# Reading a minibinder interface on a TfoX C-terminal domain-containing protein

The target was a TfoX C-terminal domain-containing protein from Hyphomicrobiales, possibly just one domain of it: MTKPVSHLRNLGPKTEYMLSEVDVCSEDDLRELGSVQAYQRLKFRFGRGVSILALYAMEACLRDCDWRVLSAEDKKELKANAELAS

The starting design was a minibinder of 71 residues: HRRFSREEREKAAEHVRGTAAHAARLERRARAGVDPESVERMIRLINRYLARLVRENGLERVYREAVRANQ

Here is the predicted structure of the unmutated complex.
């Protein structure tokens, strides 16, 4: 079996590739790092190739839900936290 | 052919400082005994990433200053 890539179902192969380029290679790595810090690595490394949807998808992965069910308030808080962490 | 701007250099420095601060927070948790083996593995992974980041951007001085600021 390859590394536990399959349970990152909210993340597409592009996002999983980008995360591996910044040393986030498993759900455990992502969980310990957190969606906001992972997003900051991606924005720094890939710039315009990284949308805010990647932040939402990573957070949904950690919550074990579909990113489309994150509320507008959840998204607002995630964006605010991402701005503070930069 | 891309050249580093002052703005790009400052963004890299900010990223180094933020990454070092995150590692320092985890180090304090590990010393307080909060799940030390899992946290220690993450600290090693973060420091490995940070070393790459610093080397690739020539930010060794920024790194040393950030580490000291988080003590």

The site was mostly helical. The target offered acidic side chains at Glu21, Asp23, Asp29 and Glu32, basic ones at Arg41 and Arg45, amides at Gln37 and Gln40, and hydrophobic surface at Val22, Leu33 and Phe44.

The binder's first helix set Ala12 and His15 against target Phe44, and His22 against target Gln37. Its second helix supplied Met42, Leu45, Tyr49, Arg52, Leu53 and Glu56.

In each trial, a script made a few swaps in the best design so far, which we can call the incumbent. All the structures and outcomes were predicted by computer, and none was checked at the bench.

## The middle of helix 2 and the Gln37 contact

Trial 1, L45I/Y49A, underperformed the start in silico. Binder Leu45 had rested on target Asp29, and binder Tyr49 had covered target Val22, Asp23 and Arg41. The variant could not be placed reliably, perhaps because alanine left the ring's space empty.

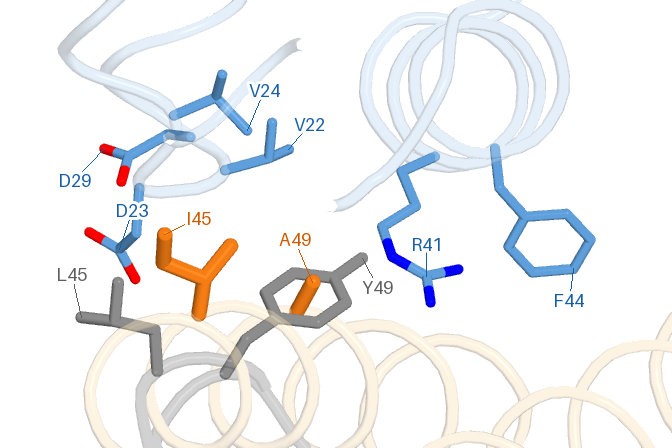
L45I/Y49A is shown with old side chains in gray, new ones in orange, and target Val22, Asp23, Asp29 and Arg41 among the residues in blue. The close-ups each come from a single predicted structure, whose polar contacts are dashed; only those that persist from model to model count as bonds in the text.

For trial 2, H22F/S38T/Y49F, the predicted effect was negative. The swaps removed polar groups facing target Gln37 and the target's Asp23–Arg41 patch, and enlarged a serine that grazed target Glu32. Those polar groups may have mattered, but no dependable complex emerged to show it.

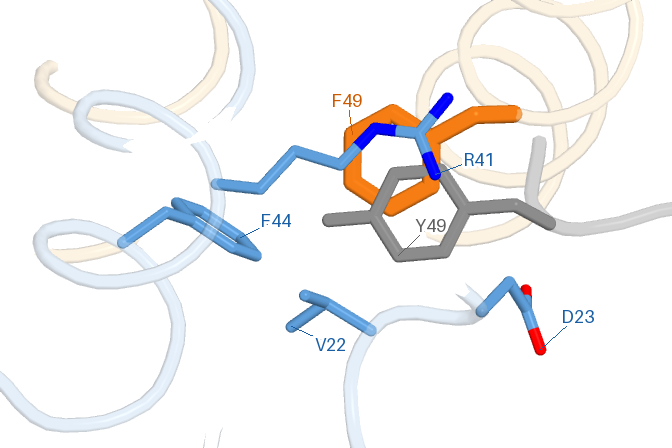
Y49F is shown beside target Val22, Asp23, Arg41 and Phe44.

Trial 3 combined H22I/S38A/E40R and was inferior by the score. Binder Glu40 had made no lasting contact and Ser38 only a marginal one, so losing the histidine against target Gln37 was a plausible cause. The variant's placement was uncertain, however.

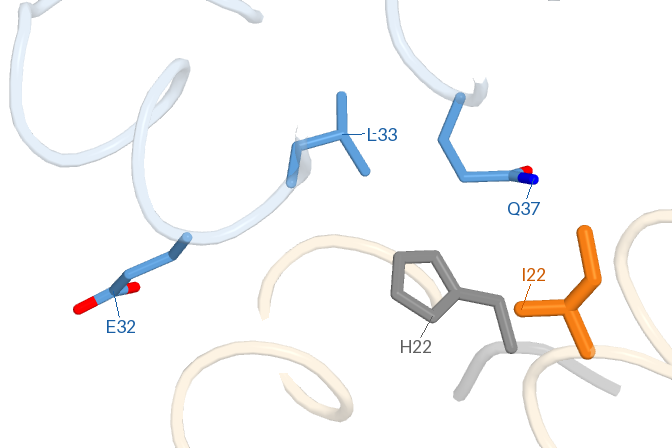
H22I is shown near target Glu32, Leu33 and Gln37.

With H22I/S38P, trial 4 was expected to be a weaker binder, and the start remained the incumbent. Again there was no trustworthy arrangement to inspect. Besides losing the same histidine, the binder took a proline into helix 2, which may have disturbed its backbone hydrogen bonding.

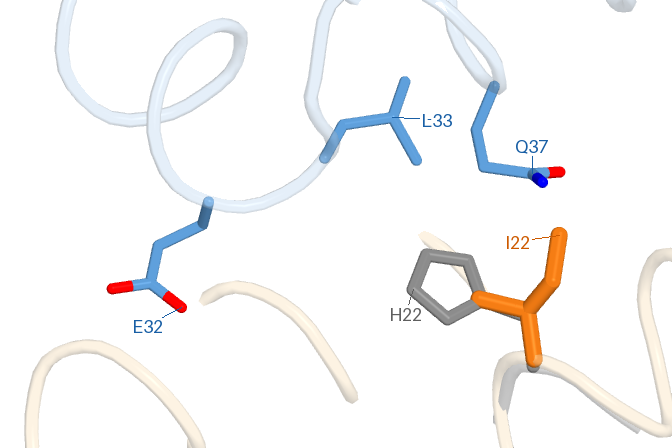
H22I appears with target Glu32, Leu33 and Gln37.

## The polar centre and the Glu32 edge

Trial 5, M42Q/L45N, outperformed the start in silico by a wide margin and became the incumbent. Binder Gln42 lay against target Glu32, as methionine had. At binder position 45, though, a leucine pressed against target Asp29 gave way to an asparagine hydrogen-bonded to the backbone of target Asp23 and to target Arg41.

Why might that help? A small amide can both donate and accept hydrogen bonds, whereas leucine covers polar groups without offering them a partner. That made Asn45 the likelier contributor, although the swaps were never separated.

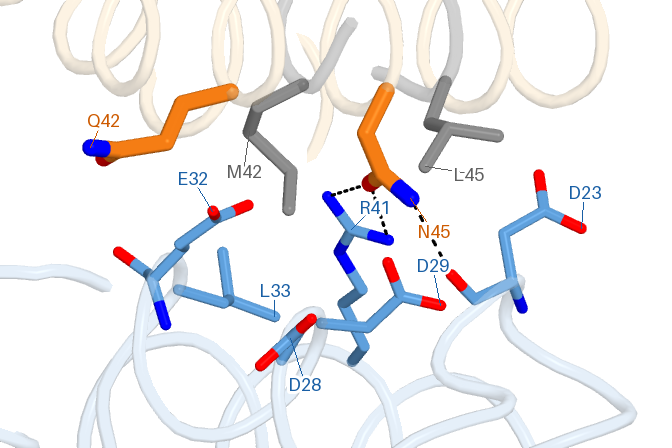
M42Q/L45N is shown among target Asp23, Asp29, Glu32 and Arg41.

In trial 6, N45E/Y49W/L53F had a strongly negative predicted effect. It replaced the binder's hydrogen-bonding amide with a longer, charged group and enlarged the residues facing target Val22, Arg41 and Phe44. Crowding or repulsion from the target's acidic residues seemed possible, but the complex was too uncertain to tell.

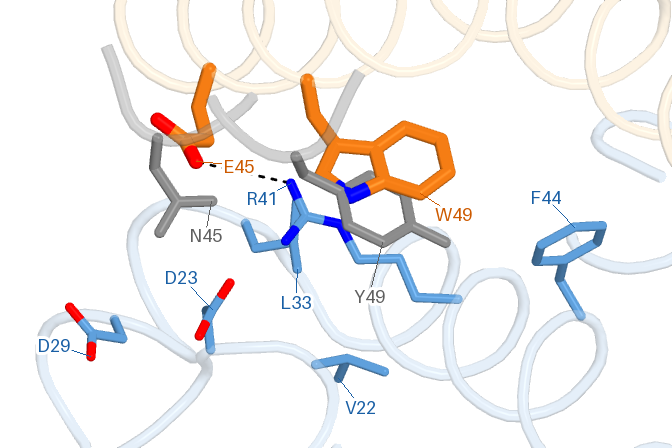
N45E/Y49W is shown with target Val22, Asp23, Asp29 and Arg41.

Trial 7, S38I/Q42A/N57Y, was superior by the score, and all three swaps were carried forward. Binder Tyr57 settled against target Phe44, which asparagine had only brushed. Binder Ala42 kept the contact with target Glu32, Ile38 remained peripheral, and the unchanged Ile46 now met target Leu33. Aromatic packing may have helped, as may a closer fit allowed by alanine.

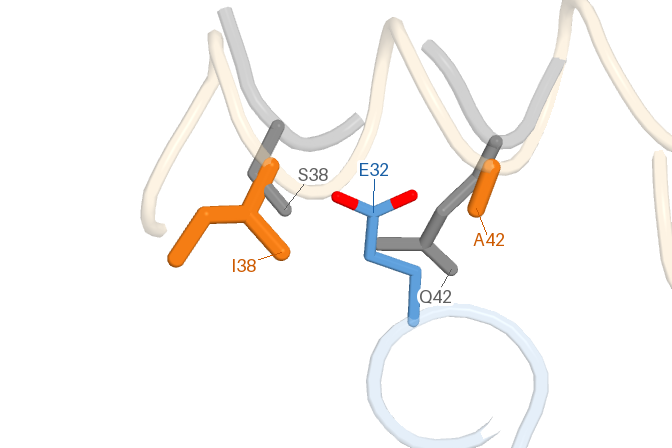
S38I/Q42A is shown next to target Glu32.

## Around Leu33 and the target's Arg41

Trial 8, A12W/R41K/I46Y, was expected to be a much weaker binder than the new incumbent. Binder Ala12 and Ile46 had fitted against target Phe44 and Leu33, while the binder's own Arg41 had formed a salt bridge with target Glu32. No reliable complex was found, possibly because the large rings lacked room.

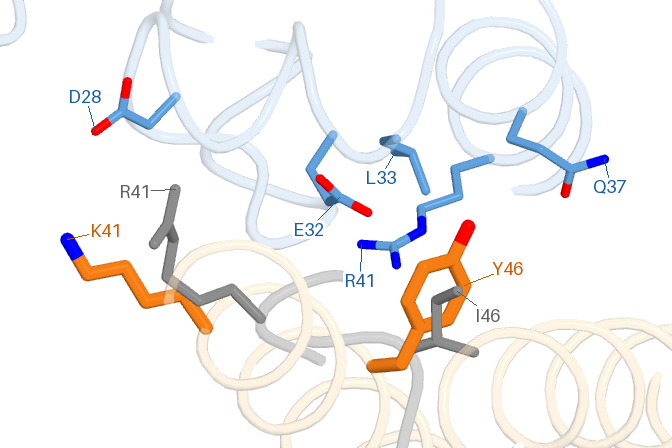
R41K/I46Y is shown with target Glu32, Leu33, Gln37 and Arg41.

I38V/N45M/I46A, trial 9, underperformed in silico. Binder Met45 touched target Val24, Asp29 and Leu33 but lacked asparagine's hydrogen bonds. Binder Ala46 lost target Leu33 and only skimmed target Arg41, while binder Val38 stayed marginal. A salt bridge appeared between binder Glu56 and target Arg45, yet the new contacts apparently could not repay the losses.

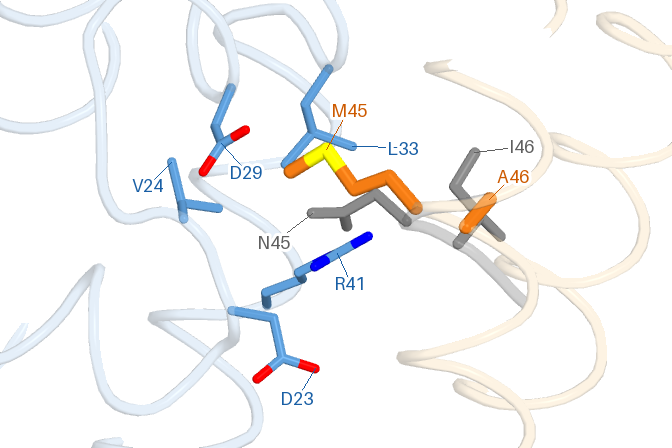
N45M/I46A is shown among target Asp23, Val24, Asp29, Leu33 and Arg41.

Trial 10 brought I38A/I46L/Y49F and was far inferior by the score. It trimmed a peripheral side chain, moved a branch point beside target Leu33, and removed a hydroxyl from the ring on target Val22 and Arg41. The variant had no well-defined placement, and the old contacts did not explain so large a loss.

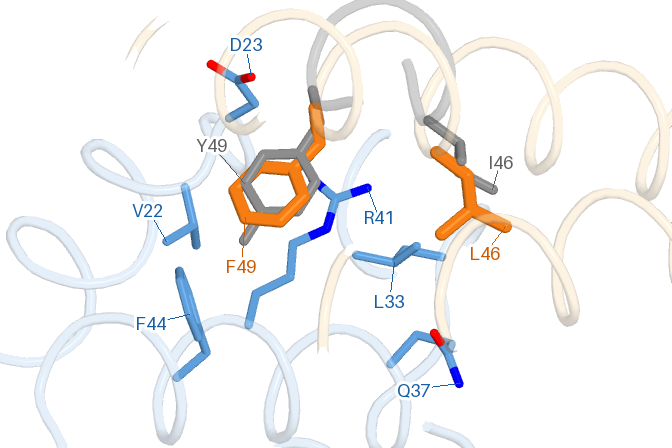
I46L/Y49F is shown against target Val22, Asp23, Leu33 and Arg41.

The predicted effect of trial 11, H22S/R52Y, was negative. Binder Arg52 had made a salt bridge with target Asp23 and a hydrogen bond to the backbone of target Glu21. The binder now sat differently, with its Tyr52 on target Arg41 and its Ser22 just reaching target Leu84 instead of Gln37. Losing the charged anchor may have allowed that shift.

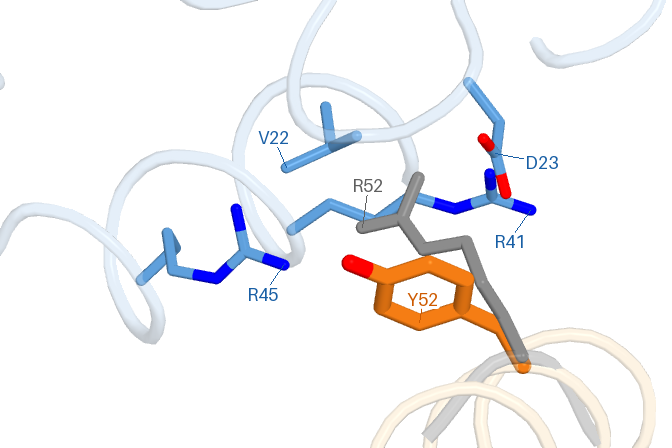
R52Y is shown near target Val22, Asp23, Arg41 and Arg45, with the old binder laid onto the new pose.

## The Phe44 patch and the Glu32–Gln37 flank

Trial 12, H15Q/H22I/Y57F, underperformed heavily in silico. Binder His15 had spanned target Gln40, Arg41 and Phe44, with binder His22 on target Gln37 and binder Tyr57 on target Phe44. Removing both histidine rings may have loosened helix 1 from the target, though the variant could not be positioned with any certainty.

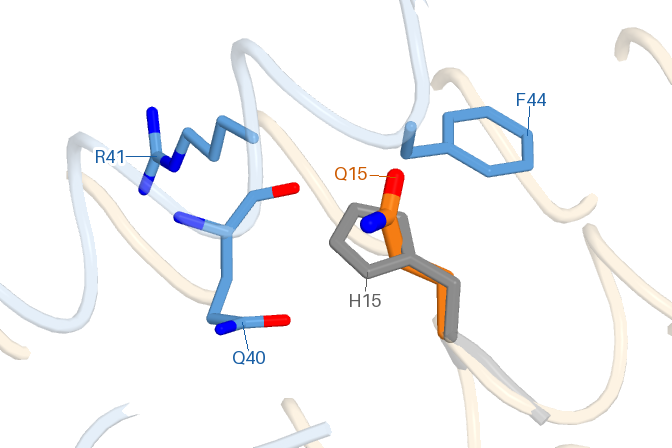
H15Q is shown by target Gln40, Arg41 and Phe44, with the variant laid onto the earlier design's pose.

In trial 13, A12M/R41K gave what was expected to be a weaker binder. Binder Met12 still met target Phe44. Binder Lys41 still lay along target Glu32, but the salt bridge was gone. Keeping the charge was apparently no substitute for arginine's reach and geometry, although the methionine may also have carried a cost.

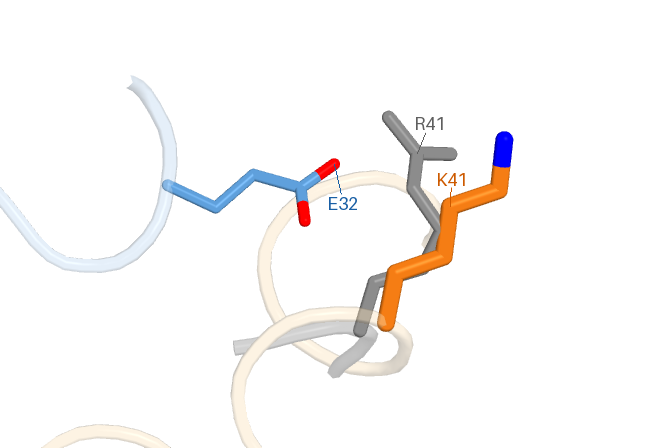
The binder's R41K is shown opposite target Glu32.

Trial 14, H22V/A42R, was markedly inferior by the score. Binder Val22 stayed on target Gln37, and binder Arg42 hydrogen-bonded to the backbone of target Glu32, the residue alanine had rested against. Meanwhile, binder Asn45 lost its hydrogen bond to the backbone of target Asp23. A gain at the edge may therefore have disturbed the centre.

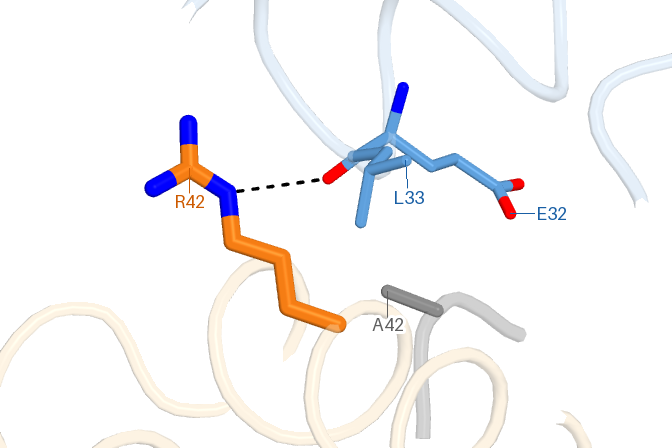
A42R is shown beside target Glu32 and Leu33.

For trial 15, K11L/A12M/I46Q, the predicted effect was large and negative. The binder's contacts with target Phe44 changed little. Binder Gln46 kept target Leu33 and added hydrogen bonds to target Gln37 and Arg41, and binder Ile38 closed onto target Glu32. These contacts did not account for the result, though burying an amide can cost more than its hydrogen bonds return.

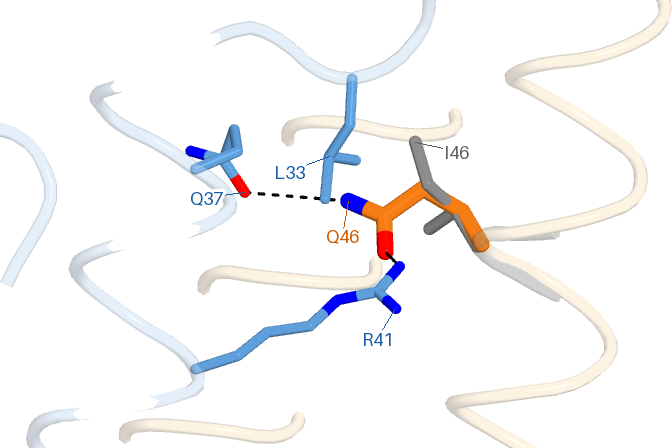
I46Q is shown with target Leu33, Gln37 and Arg41.

Trial 16, K11Q/H22R, underperformed the incumbent in silico. Like their predecessors, binder Gln11 grazed target Phe44 and binder Arg22 leaned on target Gln37. Binder Ile38 made fuller contact with target Glu32. Nothing in these contacts explained the decline.

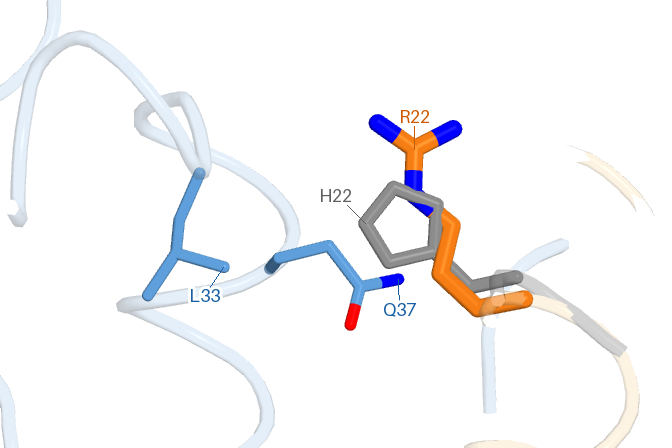
H22R is shown near target Leu33 and Gln37.

## The whole interface

The best design overall came from trial 7. It differed from the start by S38I/M42A/L45N/N57Y, was far superior by the score, and had a confidently predicted interface.

Its sequence was: HRRFSREEREKAAEHVRGTAAHAARLERRARAGVDPEIVERAIRNINRYLARLVREYGLERVYREAVRANQ

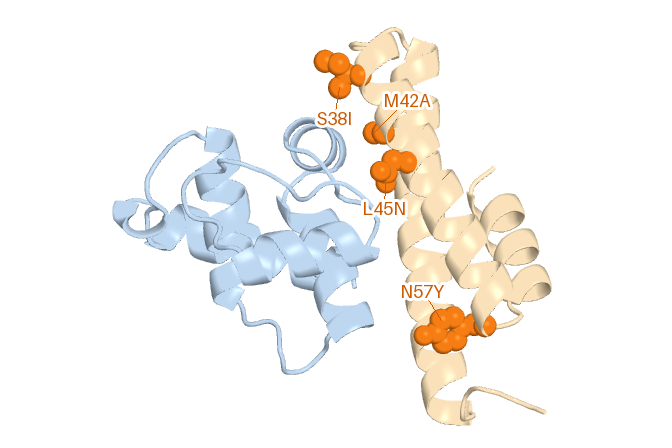
The whole final complex is shown with the target in pale blue, the binder in pale orange, and side chains that differ from the start as orange spheres.

So what did this target want? At the centre, the predictions favored a short, neutral amide at binder position 45, able to hydrogen-bond with target Arg41 and the backbone of target Asp23. Beside it they favored binder Ile46 against target Leu33, and binder Tyr49 across target Val22 and Arg41.

On either side, they favored arginines at binder positions 41 and 52, paired with target Glu32 and Asp23, with alanine sufficient at binder position 42. Target Phe44 was surrounded by binder Ala12, His15, Leu53 and Tyr57, while binder His22 covered target Gln37.

Because swaps always came in groups, each preference remained an inference. With that caution, the predictions favored avoiding hydrophobic or acidic residues at binder position 45, bulk at 12, arginine at 42, and replacements for the binder's interface histidines, salt-bridging arginines, Ile46 or Tyr49.